The target is an anti-sigma factor antagonist from Actinomadura, possibly one domain of a longer protein; proteins of this family bind anti-sigma factors and so help to free sigma factors for transcription. The binder is a nanobody. Every structure here is computed, and every effect on binding is an estimate drawn from such models that no experiment has yet tested.

Target sequence: MTSADRPAPPTGLSRERRPGATVVALRGELDMATAPALREALRIALRDPGALVVIDLADVTFCDASGLALLVGTRRRTEREGAAVVLAAPRPHLARLLEISGLDRYFSVHRTVEAAGLAGPGGGSAAA

Starting nanobody: EVQLVESGGGLVQAGGSLRLSCVASGITVEDSPLAWYRQPPGNERDWVATINRVATRYADSVKGRFTVSRDNAKNTLYLQMNSLEPEDTATYYCWDILLKIWGQGTLVTVSS

The two are predicted to dock like this:
Amino acid sequence: MTSADRPAPPTGLSRERRPGATVVALRGELDMATAPALREALRIALRDPGALVVIDLADVTFCDASGLALLVGTRRRTEREGAAVVLAAPRPHLARLLEISGLDRYFSVHRTVEAAGLAGPGGGSAAA
Amino acid sequence: EVQLVESGGGLVQAGGSLRLSCVASGITVEDSPLAWYRQPPGNERDWVATINRVATRYADSVKGRFTVSRDNAKNTLYLQMNSLEPEDTATYYCWDILLKIWGQGTLVTVSS
């Protein structure tokens, strides 16, 4: 039995505080069934987010239009509070979905959480 | 090329004030989410404040004492620091959050 044959990991999130940033790792499926609970969980997790929220997508196994709307709404709410939102580590299928939907230009998307977070002082430009 | 250049640091006695400047080129401060961070000697960088198009946010340790503002005509971000304490001693950096670009920093030393 491969990991592709097992049930998807339970949908949920976990949060890690960093200096001036919050990393939220989403996991499982982002869809119409899961989006309401995830929206509330994100609202709670992103209280007082610092300067930057990194949404870690490495464990997101499925995402449809409801999942994309969840990400857009999260960005809008967080930016109203003065913080920025970036996406990290989408799997290939989600990265393609972001591209097809045009959201790869709306979001700043990074290959890893480390690339999405803080760089050292005097660092160069991030790739566009 | 995008650059951020901080200035205005120096030595000040506790209770004093300083205004730091961050002059930007290659971006527009009005449109960019920007932040101030500081790095105390021997310690990790701490977040100080963030400004975007709609809001500002401050770390609890500086609320009521520090104010972020910008001058769009000069393409400059400011940090007004009042009621300075020795614990505010640090190198202060401005940061373009989305481009991941930091300035080289300006040193603030607060003596007791």
């Amino acid at each position: 039995m491969t990991s592709a044959d097992r049930p998807a990991p339970p949908t949920g999130l976990s949060r890690e505080r960093r200096p001036g940033a919050t990393v939220v790792a989403l996991r499982g499926e982002l869809d119409m069934a899961t989006a309401p609970a995830l929206r509330e969980a994100l609202r709670i997790a992103l209280r007082d987010p610092g300067a930057l929220v990194v949404i870690d997508l490495a464990d997101v196994t499925f995402c449809d239009a409801s999942g994309l709307a969840l990400l857009v709404g999260t960005r809008r709410r967080t930016e109203r509070e003065g913080a920025a939102v970036v996406l990290a580590a989408p799997r290939p299928h989600l990265a393609r979905l972001l591209e097809i939907s045009g959201l790869d230009r709306y979001f700043s998307v990074h290959r890893t959480v480390e690339a999405a977070g803080l760089a050292g002082p005097g660092g160069g430009s991030a790739a566009a | 090329e995008v650059q951020l250049v901080e200035s205005g640091g120096g030595l000040v006695q506790a209770g004093g004030s300083l205004r730091l400047s961050c002059v930007a080129s290659g971006i527009t401060v009005e449109d960019s989410p920007l932040a101030w961070y500081r790095q105390p000697p021997g310690n990790e960088r701490d977040w100080v404040a963030t400004i975007n198009r709609v809001a500002t946010r401050y770390a609890d340790s500086v609320k009521g004492r520090f104010t972020v503002s910008r001058d769009n005509a000069k393409n400059t971000l400011y940090l007004q620091m009042n009621s300075l304490e020795p614990e505010d001693t640090a190198t202060y950096y401005c940061w373009d959050i989305l481009l991941k670009i930091w300035g080289q920093g300006t040193l603030v030393t607060v003596s007791s």

Numbering runs sequentially along each chain, so the nanobody numbers are not those of a standard antibody scheme. The target site combines an acidic and basic helix stretch (E79, R80, E81), a small greasy patch (L52, A84, V86, with A51 beside it), and loops around D48 to G50 and H110 to P121. In the starting model, binder R57 in CDR2 pairs with target D48, N52 hydrogen-bonds to the backbone of E79, I97 in CDR3 covers A51, L52 and A84, and framework W47 lies over G20, G50 and A51.

The first mutant is R57I/K100R. In the starting design, R57 in CDR2 forms a salt bridge with target D48, hydrogen-bonds to the backbone of E81 and lies against E81 and G82. K100 in CDR3 hydrogen-bonds to the backbone of A116. What happens when one charge is removed and the other is reshaped?

Result: The mutant is predicted to diminish binding, so the starting design remains the current lead. The model gives no reliable placement for the new side chains. Isoleucine cannot pair with D48, which may explain the loss, though the two mutations are not separated here.

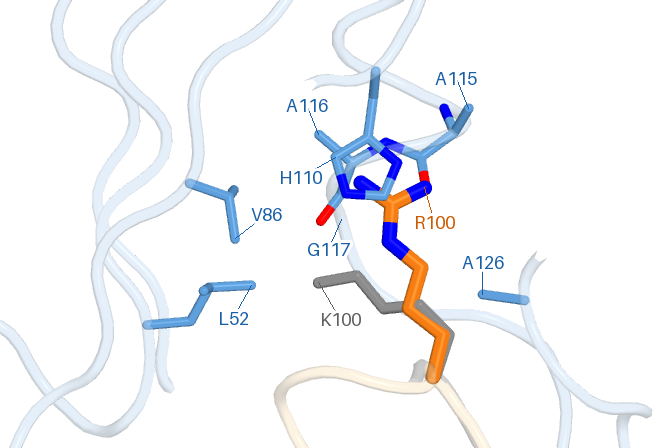
K100R, with the old side chain gray, the new one orange and target residues blue, including A115, A116 and G117, laid onto the earlier design's pose. Dashes in these pictures mark polar contacts in a single prediction; the text counts only contacts that most of the models share.

The next mutant, L98E/I101L, changes two CDR3 residues. L98 only grazes target V86 and S108, and I101 has a similarly light contact with S125. Does a negative charge at 98, with a reshaped greasy side chain at 101, help?

Result: It comes out behind in the prediction, and the lead is unchanged. No dependable pose is available to show new contacts. A likely reason is that glutamate's charge is poorly suited to the greasy surface near V86, but the pair was tested together.

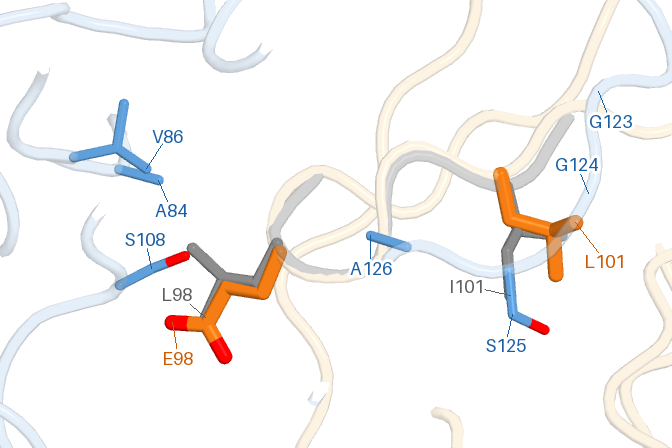
L98E and I101L near target residues A84, V86, S108 and S125, laid onto the earlier design's pose.

Now K100 is changed alone, to give K100W. The lysine hydrogen-bonds to the backbone of target A116 and rests against that residue. Can a large aromatic ring replace a long, charged chain?

Result: Binding is predicted to diminish, and K100 stays. The model is unsure where the tryptophan goes. Its bulk and lack of positive charge probably suit this loop less well.

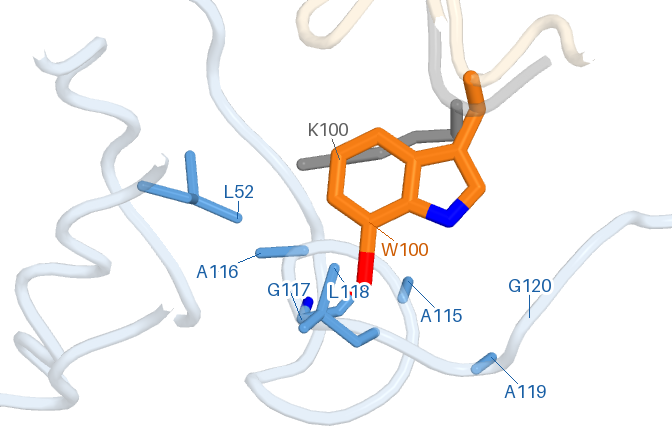
K100W near target residues A115, A116, G117 and L118.

V54 sits in CDR2, where its small greasy side chain touches target R80. In the mutant V54Y, it becomes a larger aromatic residue with a hydroxyl group. Is that a gain or a clash?

Result: V54Y is predicted to boost binding by a large margin and becomes the current lead. Y54 now contacts both E79 and R80. Elsewhere, A55 meets E81 and K100 bonds to the backbone of G117, while Y37 loses its contacts with G20 and I97 loses A84. The tyrosine's greater size and aromatic face plausibly give R80 a better partner.

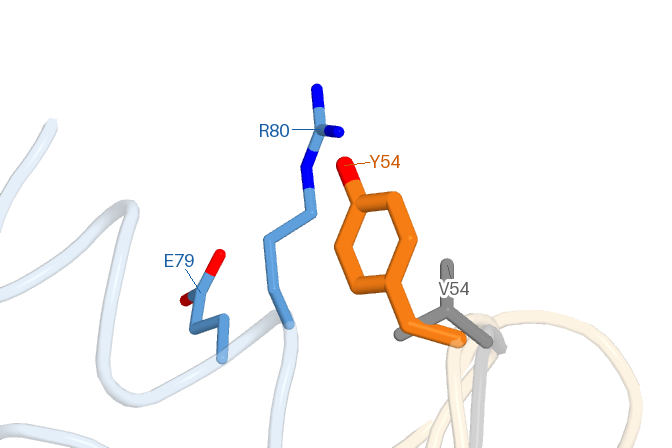
V54Y beside target residues E79 and R80.

On this lead, the mutant T50S/R57K/I97P/L98P changes CDR2 and CDR3 together. T50 touches target A51. R57 pairs with D48, hydrogen-bonds to the backbone of G50 and lies against D48, P49, E81 and G82. I97 covers A51 and L52, while L98 makes only light contact with A84, V86 and S108. How does the interface take four mutations, two of them to proline?

Result: The mutant comes out far behind in the prediction, so the lead stands. Its pose is too uncertain to read contacts from. Two prolines may well disturb the shape of CDR3, but R57K and T50S could also contribute.

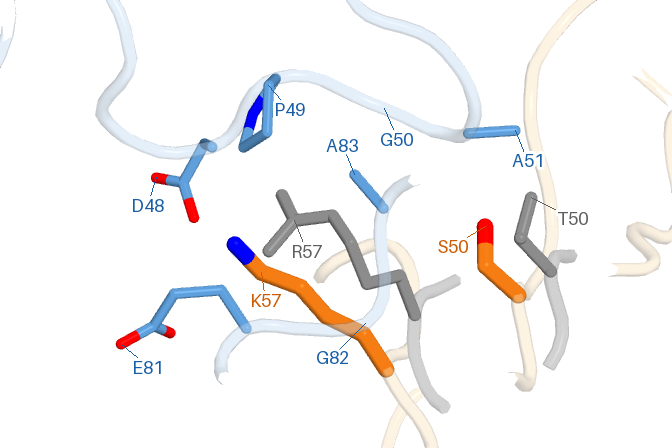
R57K and T50S near target residues D48, P49, G50, A51 and E81.

The mutant Y54N returns to position 54 in CDR2, where the tyrosine touches target E79 and R80. Asparagine is polar but much smaller. Is polarity enough here?

Result: Y54N is predicted to diminish binding, and Y54 is kept. N54 holds no lasting contact with the target, and N52 shifts its hydrogen bond from the backbone of E79 to that of A83. The simplest inference is that asparagine is too small to replace the ring.

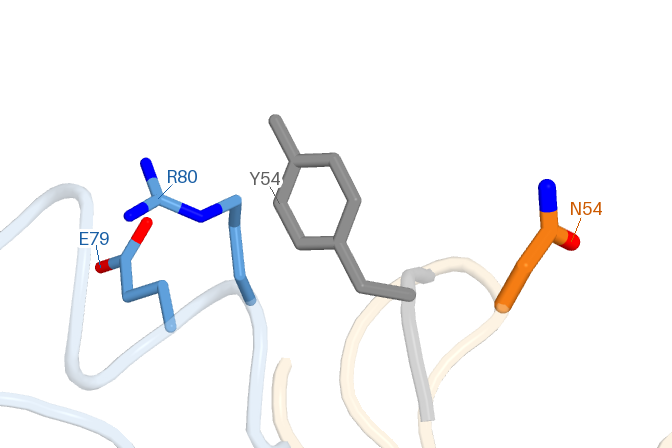
Y54N beside target residues E79 and R80.

Next comes D31N/P33H in CDR1. D31 has no lasting target contact, while P33 touches target A84. What do a lost negative charge and a new imidazole ring do?

Result: This mutant comes out plainly ahead in the prediction and becomes the current lead. H33 reaches E79 as well as A84, N31 still touches nothing consistently, and K100 now bonds to the backbone of A115. Histidine's polar ring probably suits acidic E79 better than proline does, although D31N may also matter.

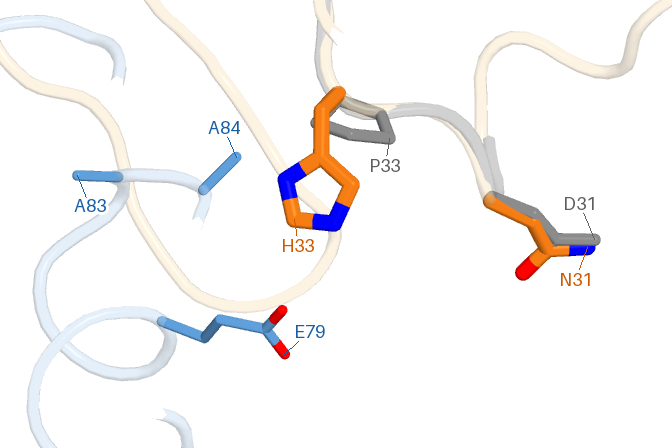
P33H and D31N near target residues E79, A83 and A84.

The mutant N52H/Y54L/I97Q/I101F spans CDR2 and CDR3. N52 hydrogen-bonds to the backbone of target E79 and touches G82; Y54 lies against E79 and R80; I97 covers A51 and L52; I101 has no steady contact. Can these jobs be done by different chemistry?

Result: The prediction puts this mutant far behind, and none of its mutations is carried forward. The new contacts cannot be modeled with confidence. Polar glutamine is a poor match for greasy L52, and leucine lacks tyrosine's aromatic ring, but the test cannot divide the blame.

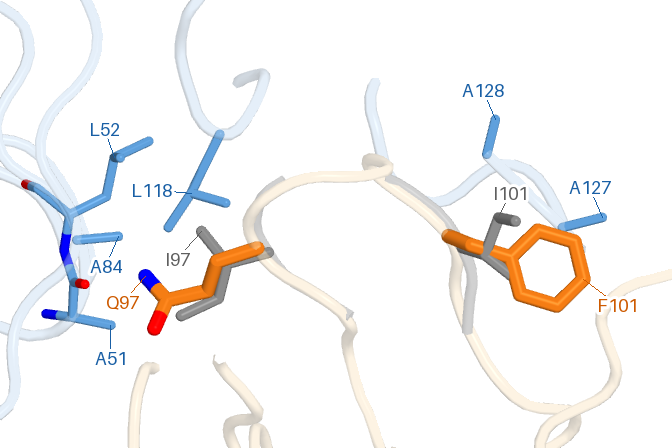
I97Q and I101F near target residues A51, L52, A84 and L118, laid onto the earlier design's pose.

The mutant V29I/T56S/W95T/L99G touches all three CDRs. V29 in CDR1 and L99 in CDR3 have no steady target contact, T56 in CDR2 only brushes E81, and W95 in CDR3 lies against L118. What follows from trimming CDR3 while making two mild swaps elsewhere?

Result: Binding is predicted to improve plainly, and all four mutations enter the current lead. T95 loses the contact with L118, S56 still brushes E81, and I29 and G99 remain without steady contacts. H33 gains a hydrogen bond to E79. These contacts do not fully explain the gain, and no single mutation can claim it.

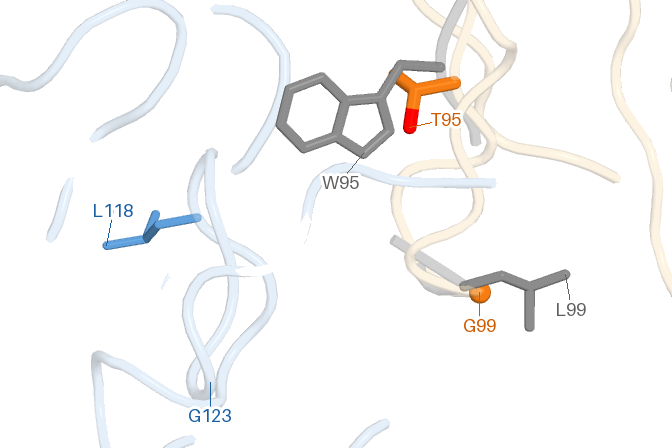
W95T and L99G near target residues L118 and G123.

In Y54R/A55E, two neighboring CDR2 residues become charged. Y54 touches target E79 and R80, and A55 touches E81. Does this charged surface welcome more charge?

Result: The mutant comes out far behind in the prediction, and Y54 and A55 stay. No trustworthy pose emerges. The new arginine may repel R80, and the new glutamate may repel E81; the data do not say which matters more.

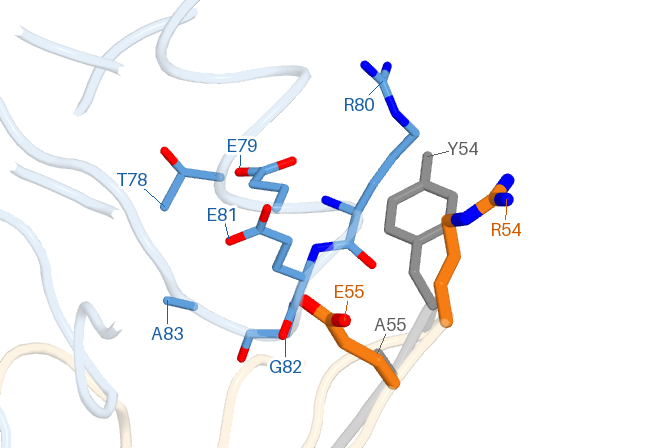
Y54R and A55E near target residues E79, R80 and E81, laid onto the earlier design's pose.

The mutant T28D/K100R pairs a CDR1 residue that has no steady target contact with K100, which hydrogen-bonds to the backbone of target A115. Does a broader positive group at 100 change the balance?

Result: The two designs come out about level in the prediction, so the lead is kept. D28 touches nothing consistently. R100 hydrogen-bonds to H110 and to the backbone of A115, A116 and G117, yet the extra bonds bring no predicted gain, which the contacts alone do not explain.

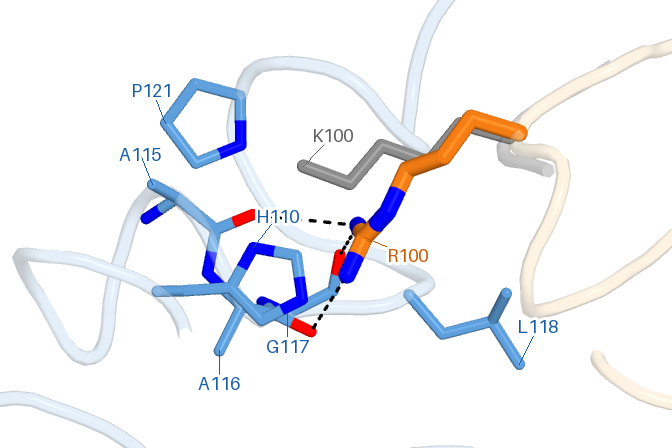
K100R near target residues H110, A115, A116 and G117.

S56A/I97V makes two side chains smaller. S56 in CDR2 lightly brushes target E81, and I97 in CDR3 covers A51 and L52. How much does that lost bulk matter?

Result: Predicted binding is essentially unchanged, and the lead stays as it is. A56 loses its light contact; V97 keeps L52 but trades A51 for L118, and K100 loses its bond to A115. Valine probably copes because it is still greasy and only slightly smaller.

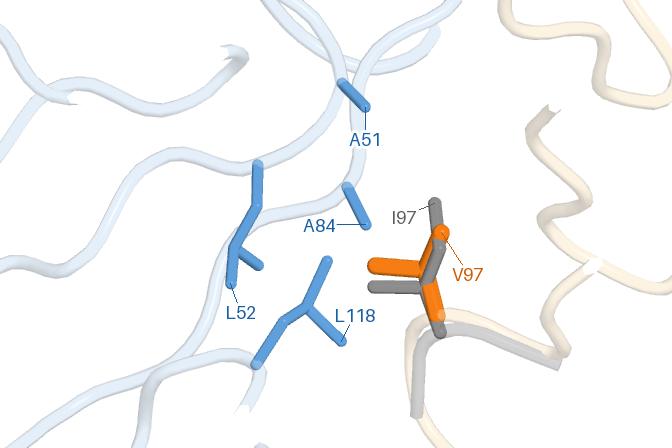
I97V near target residues A51, L52, A84 and L118.

H33K/N52S/L98E/K100N alters all three CDRs. H33 bonds to target E79 and touches A84; N52 bonds to the backbone of E79 and touches G82; L98 rests on A84; K100 bonds to the backbone of A115. Can the interface absorb all this?

Result: It is predicted to diminish binding severely, and the lead is unchanged. The pose is unreliable. Glutamate beside A84 is a plausible liability, but any of the four could be at fault.

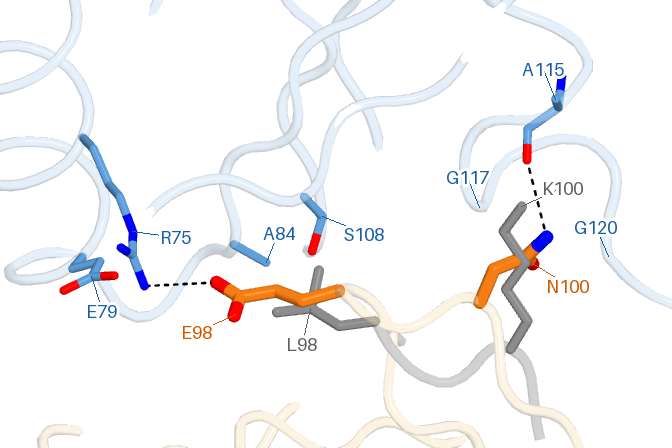
K100N and L98E near target residues E79, A84, S108 and A115.

Here K100R is tried by itself on the current lead, where K100 hydrogen-bonds to the backbone of target A115. What does arginine do without a companion mutation?

Result: Again the prediction shows no real difference, so K100 is retained. R100 hydrogen-bonds to H110 and to the backbone of A116 and G117, and also touches A116 and L118. Since both residues are long and positively charged, their near equivalence is reasonable.

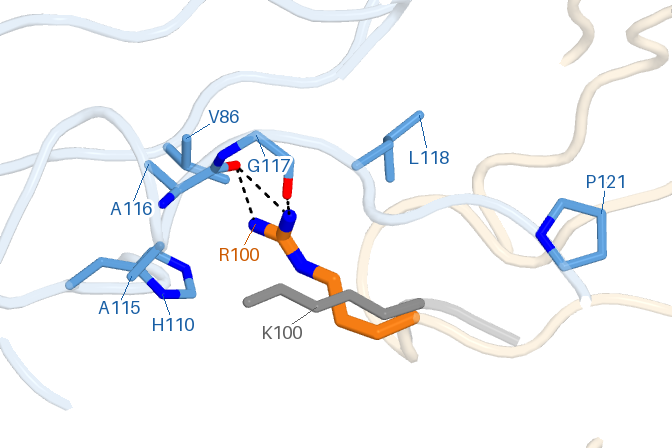
K100R near target residues H110, A115, A116, G117 and L118.

N52S isolates one CDR2 position. N52 hydrogen-bonds to the backbone of target E79 and touches G82. Can serine, also polar but shorter, take over?

Result: N52S comes out far behind in the prediction, so N52 stays. No confident placement shows what S52 does. Serine is probably too short to keep the same bond.

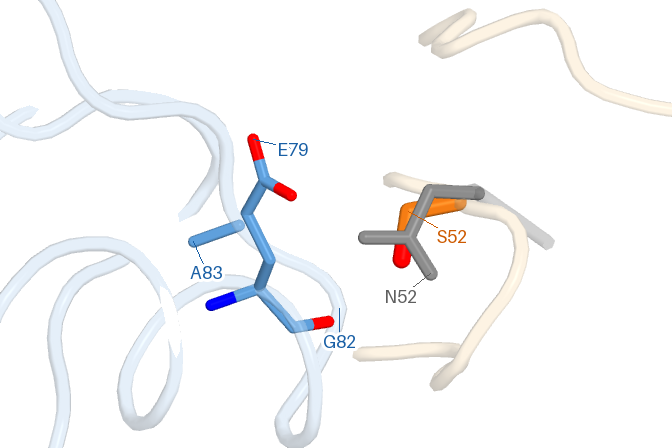
N52S near target residues E79, G82 and A83, laid onto the earlier design's pose.

H33F/R57Y changes CDR1 and CDR2. H33 bonds to target E79 and touches A84. R57 pairs with D48, bonds to the backbone of G50 and E81, and lies against P49, E81 and G82. Can aromatic rings fill both roles?

Result: The mutant is predicted to diminish binding greatly, and the lead holds. Its contacts cannot be read reliably. Phenylalanine cannot make histidine's hydrogen bond and tyrosine lacks arginine's positive charge, so either loss could contribute.

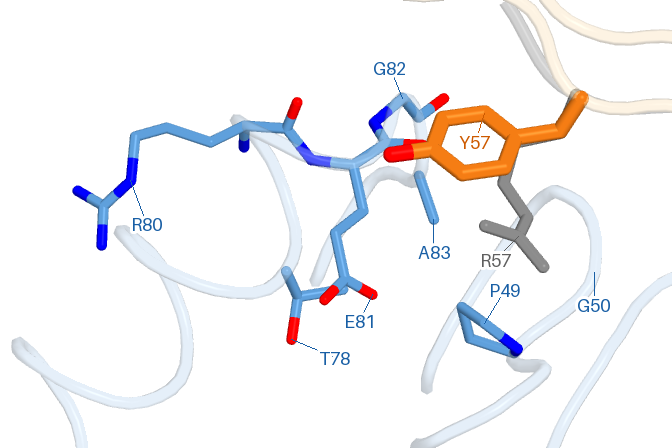
R57Y near target residues P49, G50, R80, E81 and G82, laid onto the earlier design's pose.

The best design overall is therefore the lead that carries V29I, D31N, P33H, V54Y, T56S, W95T and L99G. It comes out far ahead of the starting nanobody in the prediction.

Final nanobody: EVQLVESGGGLVQAGGSLRLSCVASGITIENSHLAWYRQPPGNERDWVATINRYASRYADSVKGRFTVSRDNAKNTLYLQMNSLEPEDTATYYCTDILGKIWGQGTLVTVSS

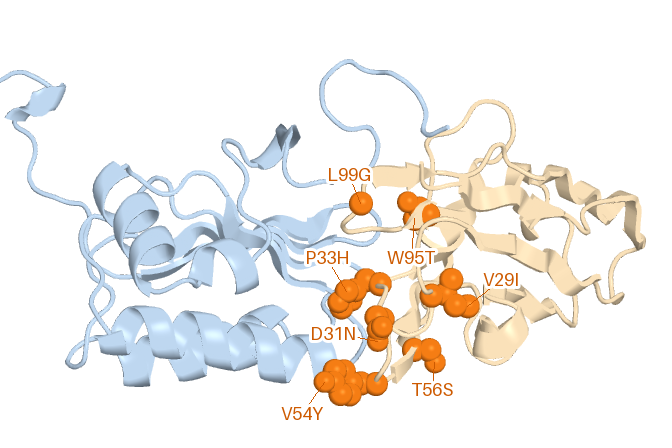
The whole final complex, with the target pale blue, the binder pale orange and the side chains that differ from the start shown as orange spheres.

What does this target want from a binder? The predictions favor a CDR2 built around three residues. Position 54 wants a large aromatic side chain against E79 and R80: tyrosine beats valine and asparagine in single tests. Position 52 wants asparagine, since serine alone costs a great deal. Position 57 appears to want arginine for D48 and the nearby backbone; isoleucine, lysine and tyrosine all appear in losing mutants, though always with other mutations.

In CDR1, histidine at 33 looks useful beside E79, with the caveat that it arrived with D31N. In CDR3, position 97 favors a greasy side chain over A51 and L52, and valine seems tolerable. Position 98 probably also prefers a greasy residue near A84, as both mutants with glutamate there lose, again in company. Position 100 accepts lysine or arginine about equally, but not tryptophan.

The predictions advise against shrinking Y54 or N52, and suggest caution with added charge at 54 and 55 and with prolines at 97 and 98. They also show that more modeled contacts need not mean stronger predicted binding: R100 gains several without moving ahead, while the mutant containing W95T loses one and still improves.